Client: My target is a MucR family transcriptional regulator from Rhodobacterales: MSGTGAGDGSGRGLRPRPAVPVETSVTPDYIICLETGRKLVLLRRHLRERLNLTPEEYRRKWGLPPEYPMAAPNYARKRAQIYP

My starting antibody Fv, numbered sequentially along each chain (HC and LC), is: VH: EVQLQESGPSLVKPSQTLSLTCSVTGDSDTDGAWSWIRKFPGNKLEYMGYILYSGYTVYHPSLKSRISITRDTSKNQYYLQLNSVTTEDTATYYCARNSLKYWGQGTSVTVSS VL: DIVLTQSPATLSVTPGDSVSLSCRASQSVDDDLHWYQQKSHESPRLLIKYASERASGIPSRFSGSGSGTDFTLSINSVETEDFGMYFCQQRKDETRTFGGGTKLEIK

A model of the two together, with the target as the first chain:
Amino acid sequence: MSGTGAGDGSGRGLRPRPAVPVETSVTPDYIICLETGRKLVLLRRHLRERLNLTPEEYRRKWGLPPEYPMAAPNYARKRAQIYP
Amino acid sequence: EVQLQESGPSLVKPSQTLSLTCSVTGDSDTDGAWSWIRKFPGNKLEYMGYILYSGYTVYHPSLKSRISITRDTSKNQYYLQLNSVTTEDTATYYCARNSLKYWGQGTSVTVSS
Amino acid sequence: DIVLTQSPATLSVTPGDSVSLSCRASQSVDDDLHWYQQKSHESPRLLIKYASERASGIPSRFSGSGSGTDFTLSINSVETEDFGMYFCQQRKDETRTFGGGTKLEIK
């Protein structure tokens, strides 16, 4: 599906439409990137390496709370058990 | 292999608009970022801004009033416009991709009467 | 704006020497500090990303260290192809500022 949003050169500052609704973007096993629609376990790496975005810039762009995860919850839980 | 090439005029007069094109080959990726960077005489680099495939742009604050970065995804081309140039905009201009992993060869632009 | 100060401005060495290049940030950039090499008549090349991670294809004689405000690029046993300019860049905020560069030249 093709969406159009702010940033086409118009400079109006309108917030573009996310690839999926924010409230459905996080599941226990993956996060959907609001910019690209990709299903990811490691959102932070995708943002930093492909999109030139920091997690803070991403959260600010999409109006996300500071606790919005940068990795799938199940992955973060398993990692915390291995590296307490 | 991803290749980027800048093109545009090598000479622009003060007060005119500088327009450059970045042509991308070897990748049709839809989840990347495309940046413009310039290098002034004296080896000073300045990050100018970038555009995402979605059209979202981020500009260096000092350039915000006169820079525009746009794209045409059907041509896989990315554009820089810099309005109201002065001699201080004389530089080599580069496009780069994916958090500056891939760089074009650069194009030299002189702003002079 | 986050200012990056590189030192020294010029470093004259003989091939085989080991060197360290400094980059200091005016405020913390966490690990969002990256190093580039630019040789004469070439485009910049990404060497080190996120302070210490070598980019793909970069020789092991290059290494990076530091976090926060104080960062170092080390070149162990400089080779003749290493002469040129070295720049650090922060990507913590939208200015994505570069340092002023260090010129590595043959003594």

Consultant: All structures and binding effects here are computed rather than measured, and may be mistaken.

Client: What does HC S54→Q + HC S99→A + LC D32→I do?

Consultant: HC S54 in CDR-H2 hydrogen-bonds to target E35, HC S99 in CDR-H3 to the backbone of target R48 and N52, and LC D32 in CDR-L1 forms a salt bridge with R48. The variant is predicted to be very harmful. No reliable pose emerges, perhaps because isoleucine cannot pair with arginine.

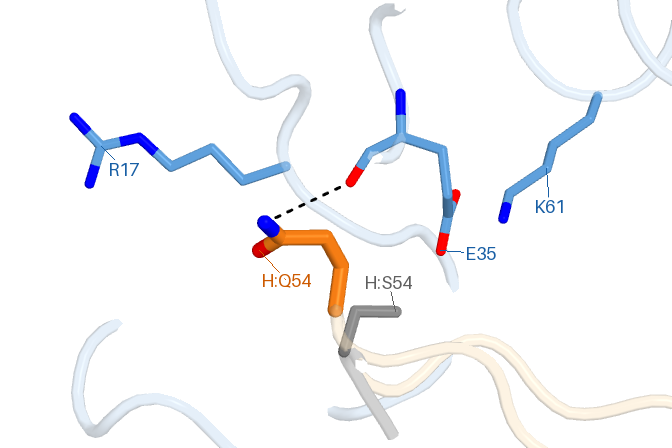
HC S54→Q near target R17, E35 and K61, with old side chains gray, new ones orange and target residues blue. Throughout, dashed lines are the polar contacts of just the one model drawn; the text counts only contacts that most of the models share.

Client: And HC D31→T + HC G32→A + LC D32→E + LC K92→E?

Consultant: In CDR-H1, HC D31 pairs with target R38 and R50, while HC G32 grazes R50 and L51. LC D32 pairs with target R48, and LC K92 in CDR-L3 skims T54 and E57. Binding is predicted to weaken sharply, with no dependable pose to reveal which mutation matters.

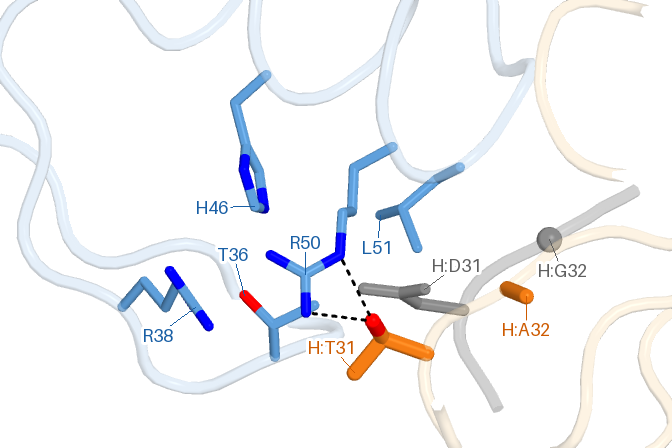
HC D31→T + HC G32→A near target R38 and R50.

Client: How about HC G32→S + HC Y56→R + HC N98→L + LC D93→M?

Consultant: HC Y56 rests against target K61. The others only brush the target: HC G32 at R50, HC N98 at E49 and R50, and LC D93 at E57. This is computed to be highly unfavorable. Its placement is uncertain, though arginine could repel target K61.

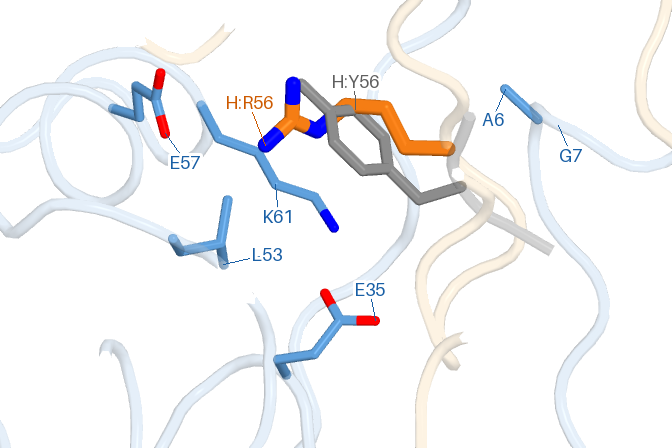
HC Y56→R, overlaid on the earlier pose, near target E57 and K61.

Client: What about HC N98→I + LC D31→E + LC Y50→S?

Consultant: HC N98 makes little contact, but LC D31 pairs with target R44 and R48, and LC Y50 in CDR-L2 lies against R48 and bonds to its backbone. The variant is predicted to bind far more weakly, without a trustworthy pose. Losing the ring beside that arginine may contribute.

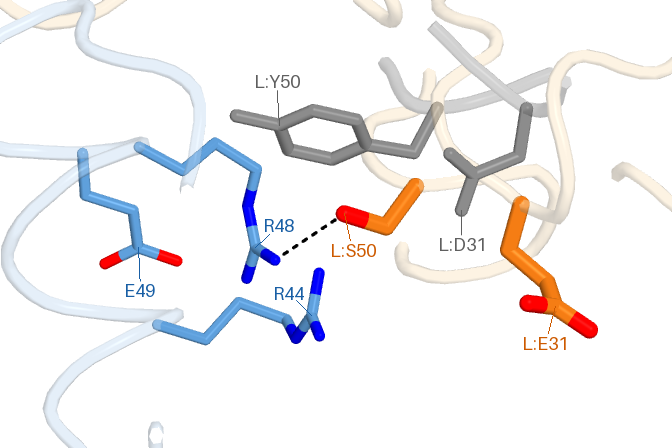
LC Y50→S + LC D31→E near target R44, R48 and E49.

Client: Take HC D31→E + HC G32→D + HC R97→N.

Consultant: All sit by target R50: HC D31 pairs with it, HC G32 grazes it, and HC R97 brings a like charge close. The set is predicted to be very harmful. No clear pose results, so better charge matching alone seems insufficient.

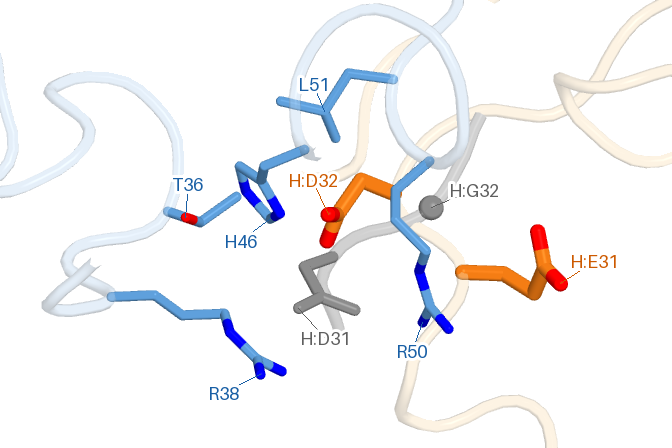
HC D31→E + HC G32→D, overlaid on the earlier pose, near target R38 and R50.

Client: And HC A33→Q + HC L52→I + HC N98→D + LC D32→Q?

Consultant: HC A33 bonds backbone to backbone with target R50, and both it and HC L52 nestle against target L51. HC N98 is peripheral, and LC D32 pairs with target R48. Predicted binding weakens greatly. The pose is unresolved, but glutamine might crowd the alanine's place.

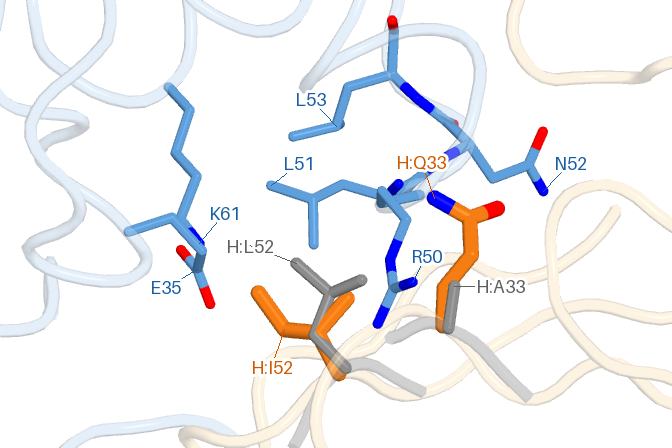
HC A33→Q + HC L52→I, overlaid on the earlier pose, near target R50 and L51.

Client: What of HC D31→E + HC Y56→F + HC N98→R + LC E94→Y?

Consultant: HC D31 pairs with target R38 and R50, HC Y56 leans on K61, HC N98 skims R50, and LC E94 skims E57 and R60. This is computed to be strongly unfavorable. With no credible pose, repulsion between the new arginine and target R50 is only a guess.

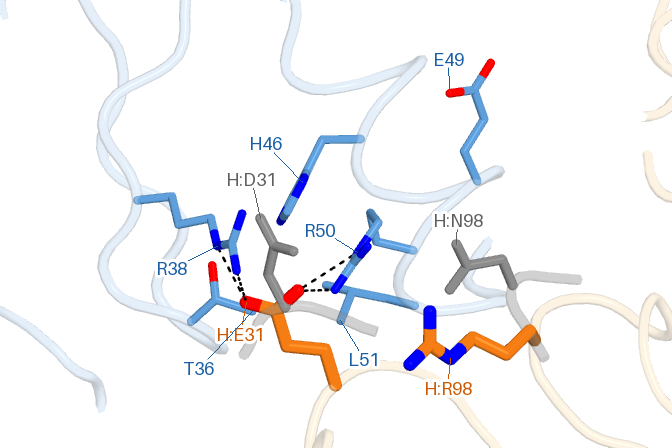
HC D31→E + HC N98→R near target R38, E49 and R50.

Client: Consider HC G32→L + HC G55→S + HC T57→S + HC S99→H.

Consultant: HC G32 grazes target R50, HC G55 grazes A6 and G7, HC T57 has no lasting contact, and HC S99 bonds to the target backbone. Much weaker binding is predicted. No pose is convincing; histidine may fit poorly so near that backbone.

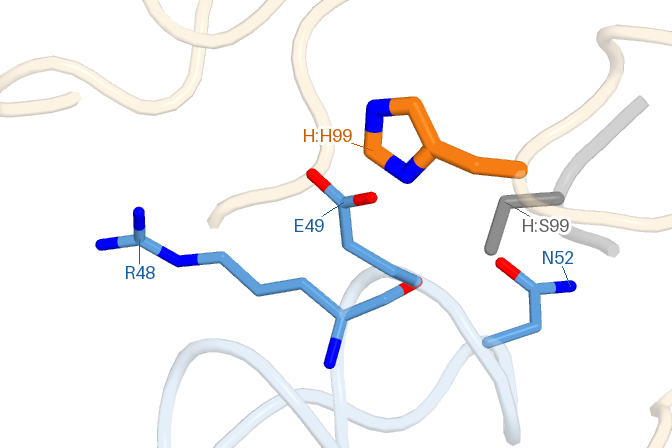
HC S99→H near target R48, E49 and N52.

Client: How does HC G32→W + HC N98→G fare?

Consultant: Both original residues lightly touch target R50. The pair is predicted to strengthen binding and becomes the template. HC W32 now lies against R50, and HC S99 trades its bond to target R48 for a backbone bond with E49. HC D31 loses its R50 salt bridge, but HC R97's like-charge encounter also disappears. An indole suits arginine's flat, positive group, and glycine may make room, though neither mutation is isolated.

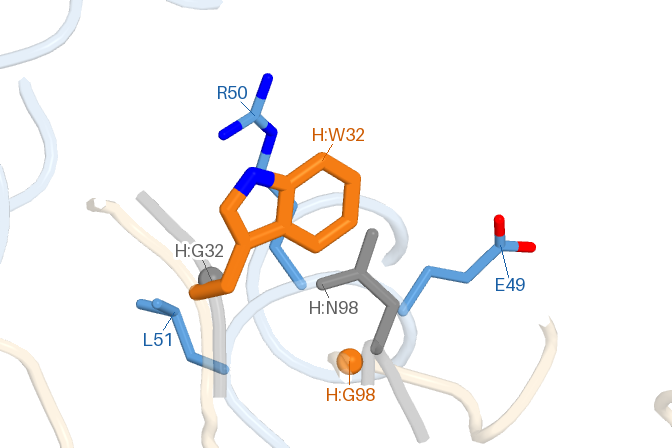
HC G32→W + HC N98→G near target E49, R50 and L51.

Client: On that template, what about HC D29→N + LC D31→F?

Consultant: HC D29 in CDR-H1 pairs with target R38 and R50, and LC D31 with R48. Replacing them is predicted to be very harmful. The pose moves, asparagine keeps only a hydrogen bond to R50, and phenylalanine finds no stable partner. These arginines probably want negative charge.

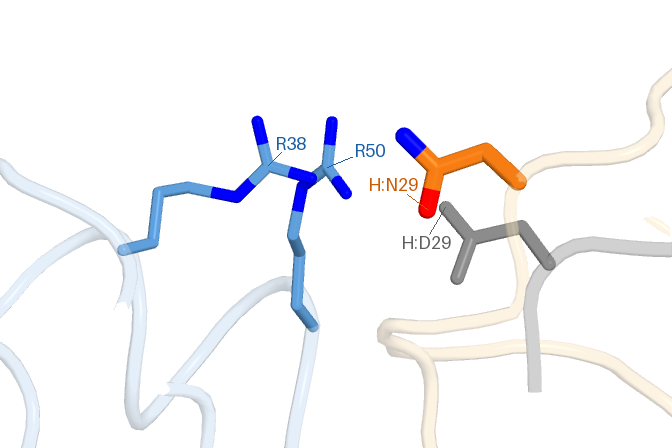
HC D29→N near target R38 and R50.

Client: And HC D29→Y + LC R91→S?

Consultant: HC D29 holds those same salt bridges, while LC R91 in CDR-L3 skims target R48, N52 and T54. The variant is predicted to bind far more weakly. Neither replacement holds a contact, and in the shifted pose LC R96 loses its salt bridge with target E57. Removing the aspartate again looks costly.

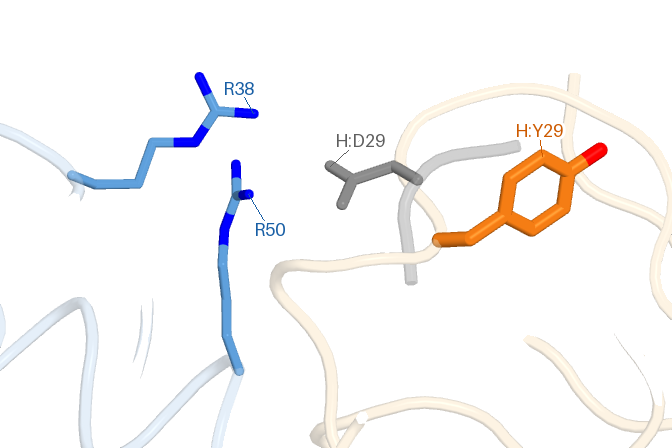
HC D29→Y near target R38 and R50.

Client: What happens with HC D31→R + HC Y56→T + HC S99→A?

Consultant: HC D31 touches target T36 and pairs with R38, HC Y56 rests on K61, and HC S99 bonds backbone to backbone with E49. This is predicted to be harmless but no gain, so the template stays. The pose shifts: arginine bonds to target T36's backbone, threonine bonds to K61, and alanine keeps the E49 bond. Like charge near target R38 may offset the gains.

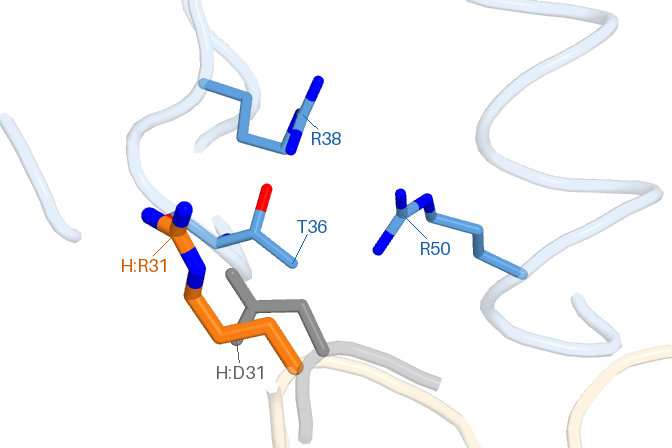
HC D31→R near target T36, R38 and R50.

Client: How about HC D29→S + HC D31→P + HC Y50→I + HC T57→S?

Consultant: Both aspartates pair with target R38, and HC D29 with R50 too. HC Y50 and HC T57 bond to the backbone of target N52 and G7, respectively. The combination is computed to be very unfavorable. The pose changes and those salt bridges and bonds vanish, which likely outweighs the packing that proline and isoleucine retain.

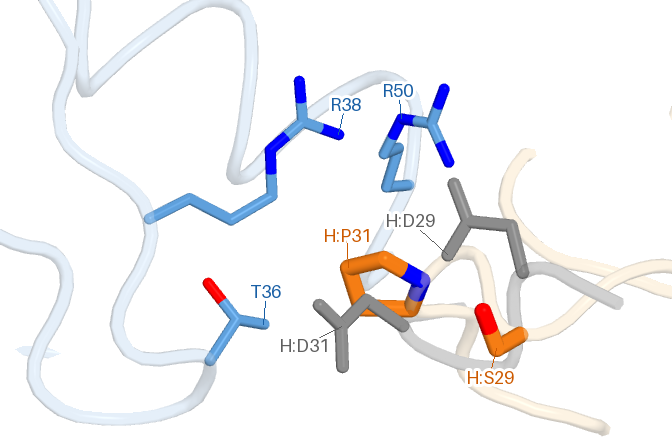
HC D31→P + HC D29→S near target T36, R38 and R50.

Client: And HC D31→R + HC Y53→P + HC Y56→T?

Consultant: HC D31 pairs with target R38, HC Y53 in CDR-H2 has no persistent partner, and HC Y56 rests on K61. This is predicted to be helpful and becomes the template. In a shifted pose, proline meets target L51, arginine and threonine again bond to T36 and K61, and HC L52 reaches target L53. Proline plausibly makes the difference by fitting that hydrophobic patch, although this variant also keeps HC S99, unlike its earlier relative.

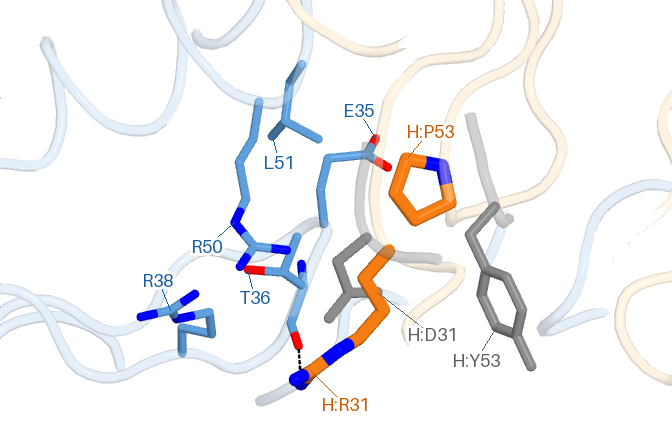
HC D31→R + HC Y53→P near target T36, R38 and L51.

Client: What about HC K101→D + LC R91→F + LC E94→Q + LC T95→P?

Consultant: HC K101 in CDR-H3 and LC T95 make no regular contact. LC R91 brushes target N52 and T54, and LC E94 brushes E57. The variant is predicted to bind more tightly and is the new template. LC F91 settles against target R48, while HC D29 regains its salt bridge with R38 and LC D31 with R44. An aromatic ring probably suits this basic patch better than arginine, but the other mutations could contribute indirectly.

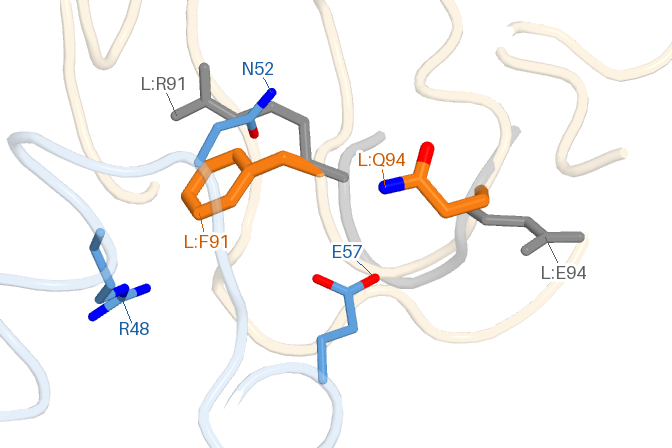
LC R91→F + LC E94→Q near target R48, N52 and E57.

Client: And LC D32→N + LC R96→V?

Consultant: LC D32 pairs with target R48, while LC R96 in CDR-L3 bonds to N52 and pairs with E57. The change is predicted to weaken binding. Asparagine keeps a hydrogen bond to R48, and valine hardly reaches N52. Lost charge pairing is the likely cost.

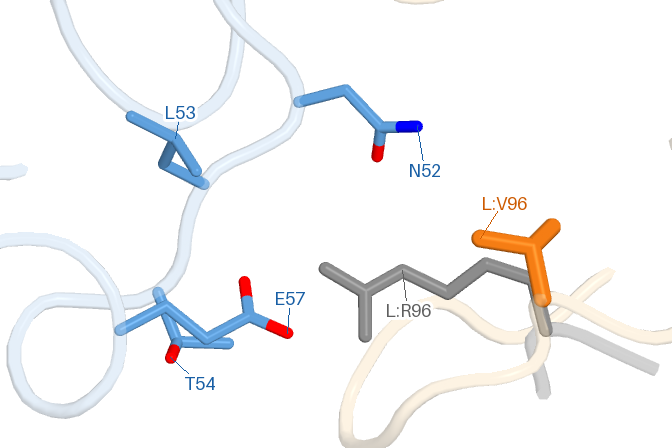
LC R96→V near target N52 and E57.

Client: Consider HC R31→D + HC L52→V + HC S99→Q + LC D31→W.

Consultant: HC R31 bonds to target T36, HC L52 touches E35, L51 and L53, HC S99 bonds to E49, and LC D31 pairs with R44 and R48. This is computed to be unfavorable. The aspartate recovers target R38 and glutamine adds hydrogen bonds, but valine loses the leucines and tryptophan holds nothing. Those losses apparently dominate.

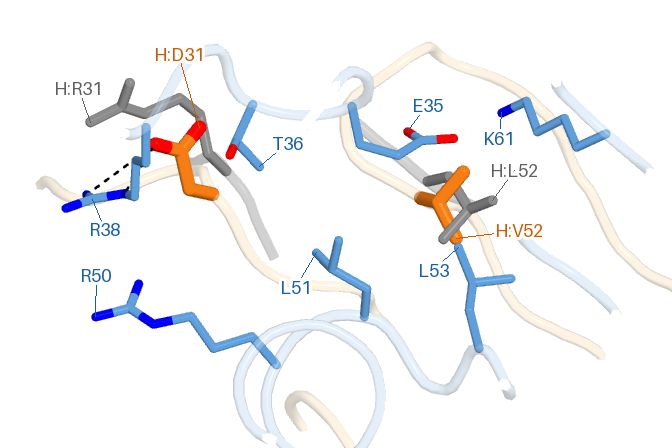
HC R31→D + HC L52→V near target R38, L51 and L53.

Client: What about HC W32→G + HC P53→Y + HC T56→Y?

Consultant: HC W32 covers target R50, HC P53 touches E35 and L51, and HC T56 bonds to K61. Reverting them is predicted to be very harmful. Packing on R50 fades, the proline's contacts and the threonine's bond disappear, and HC R97 again approaches R50's like charge. That suggests these residues matter as a group.

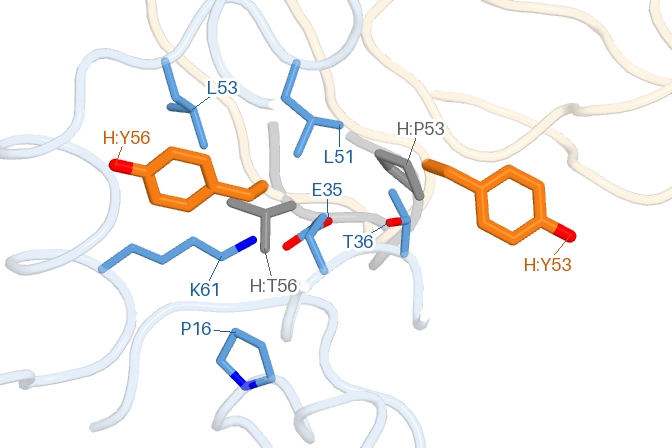
HC T56→Y + HC P53→Y near target E35, L51 and K61.

Client: Which design comes out best overall?

Consultant: The template carrying HC D31→R + HC G32→W + HC Y53→P + HC Y56→T + HC N98→G + HC K101→D + LC R91→F + LC E94→Q + LC T95→P. It is predicted to bind far more tightly than the start, with a confidently modelled interface.

Its sequence is: VH: EVQLQESGPSLVKPSQTLSLTCSVTGDSDTRWAWSWIRKFPGNKLEYMGYILPSGTTVYHPSLKSRISITRDTSKNQYYLQLNSVTTEDTATYYCARGSLDYWGQGTSVTVSS VL: DIVLTQSPATLSVTPGDSVSLSCRASQSVDDDLHWYQQKSHESPRLLIKYASERASGIPSRFSGSGSGTDFTLSINSVETEDFGMYFCQQFKDQPRTFGGGTKLEIK

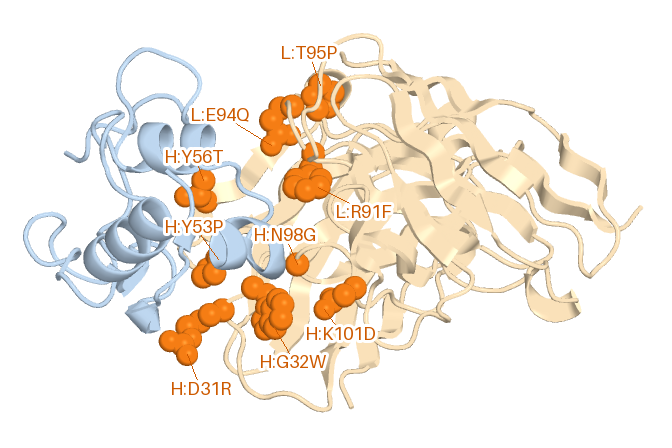
The final complex, target pale blue and binder pale orange, with side chains differing from the start as orange spheres.

Client: So what does this target want from a binder?

Consultant: The predictions favor acids and aromatic rings around its arginines: HC D29 and HC W32 at target R50, and LC D31, D32, Y50 and F91 at target R48. They favor hydrophobic packing from HC A33, L52 and P53 at target L51, and small hydroxyl side chains at HC 54 and 56 for target E35 and K61. Target N52 takes hydrogen bonds from HC Y47, HC Y50 and LC R96, which also pairs with target E57.

HC 31 appears to tolerate either aspartate or arginine, and HC 99 serine or alanine. Avoid neutralizing HC D29, LC D31, LC D32 or LC R96, or trimming the side chains that cover target R48, R50 and L51. Since the mutations came in groups, each single-position preference remains an inference.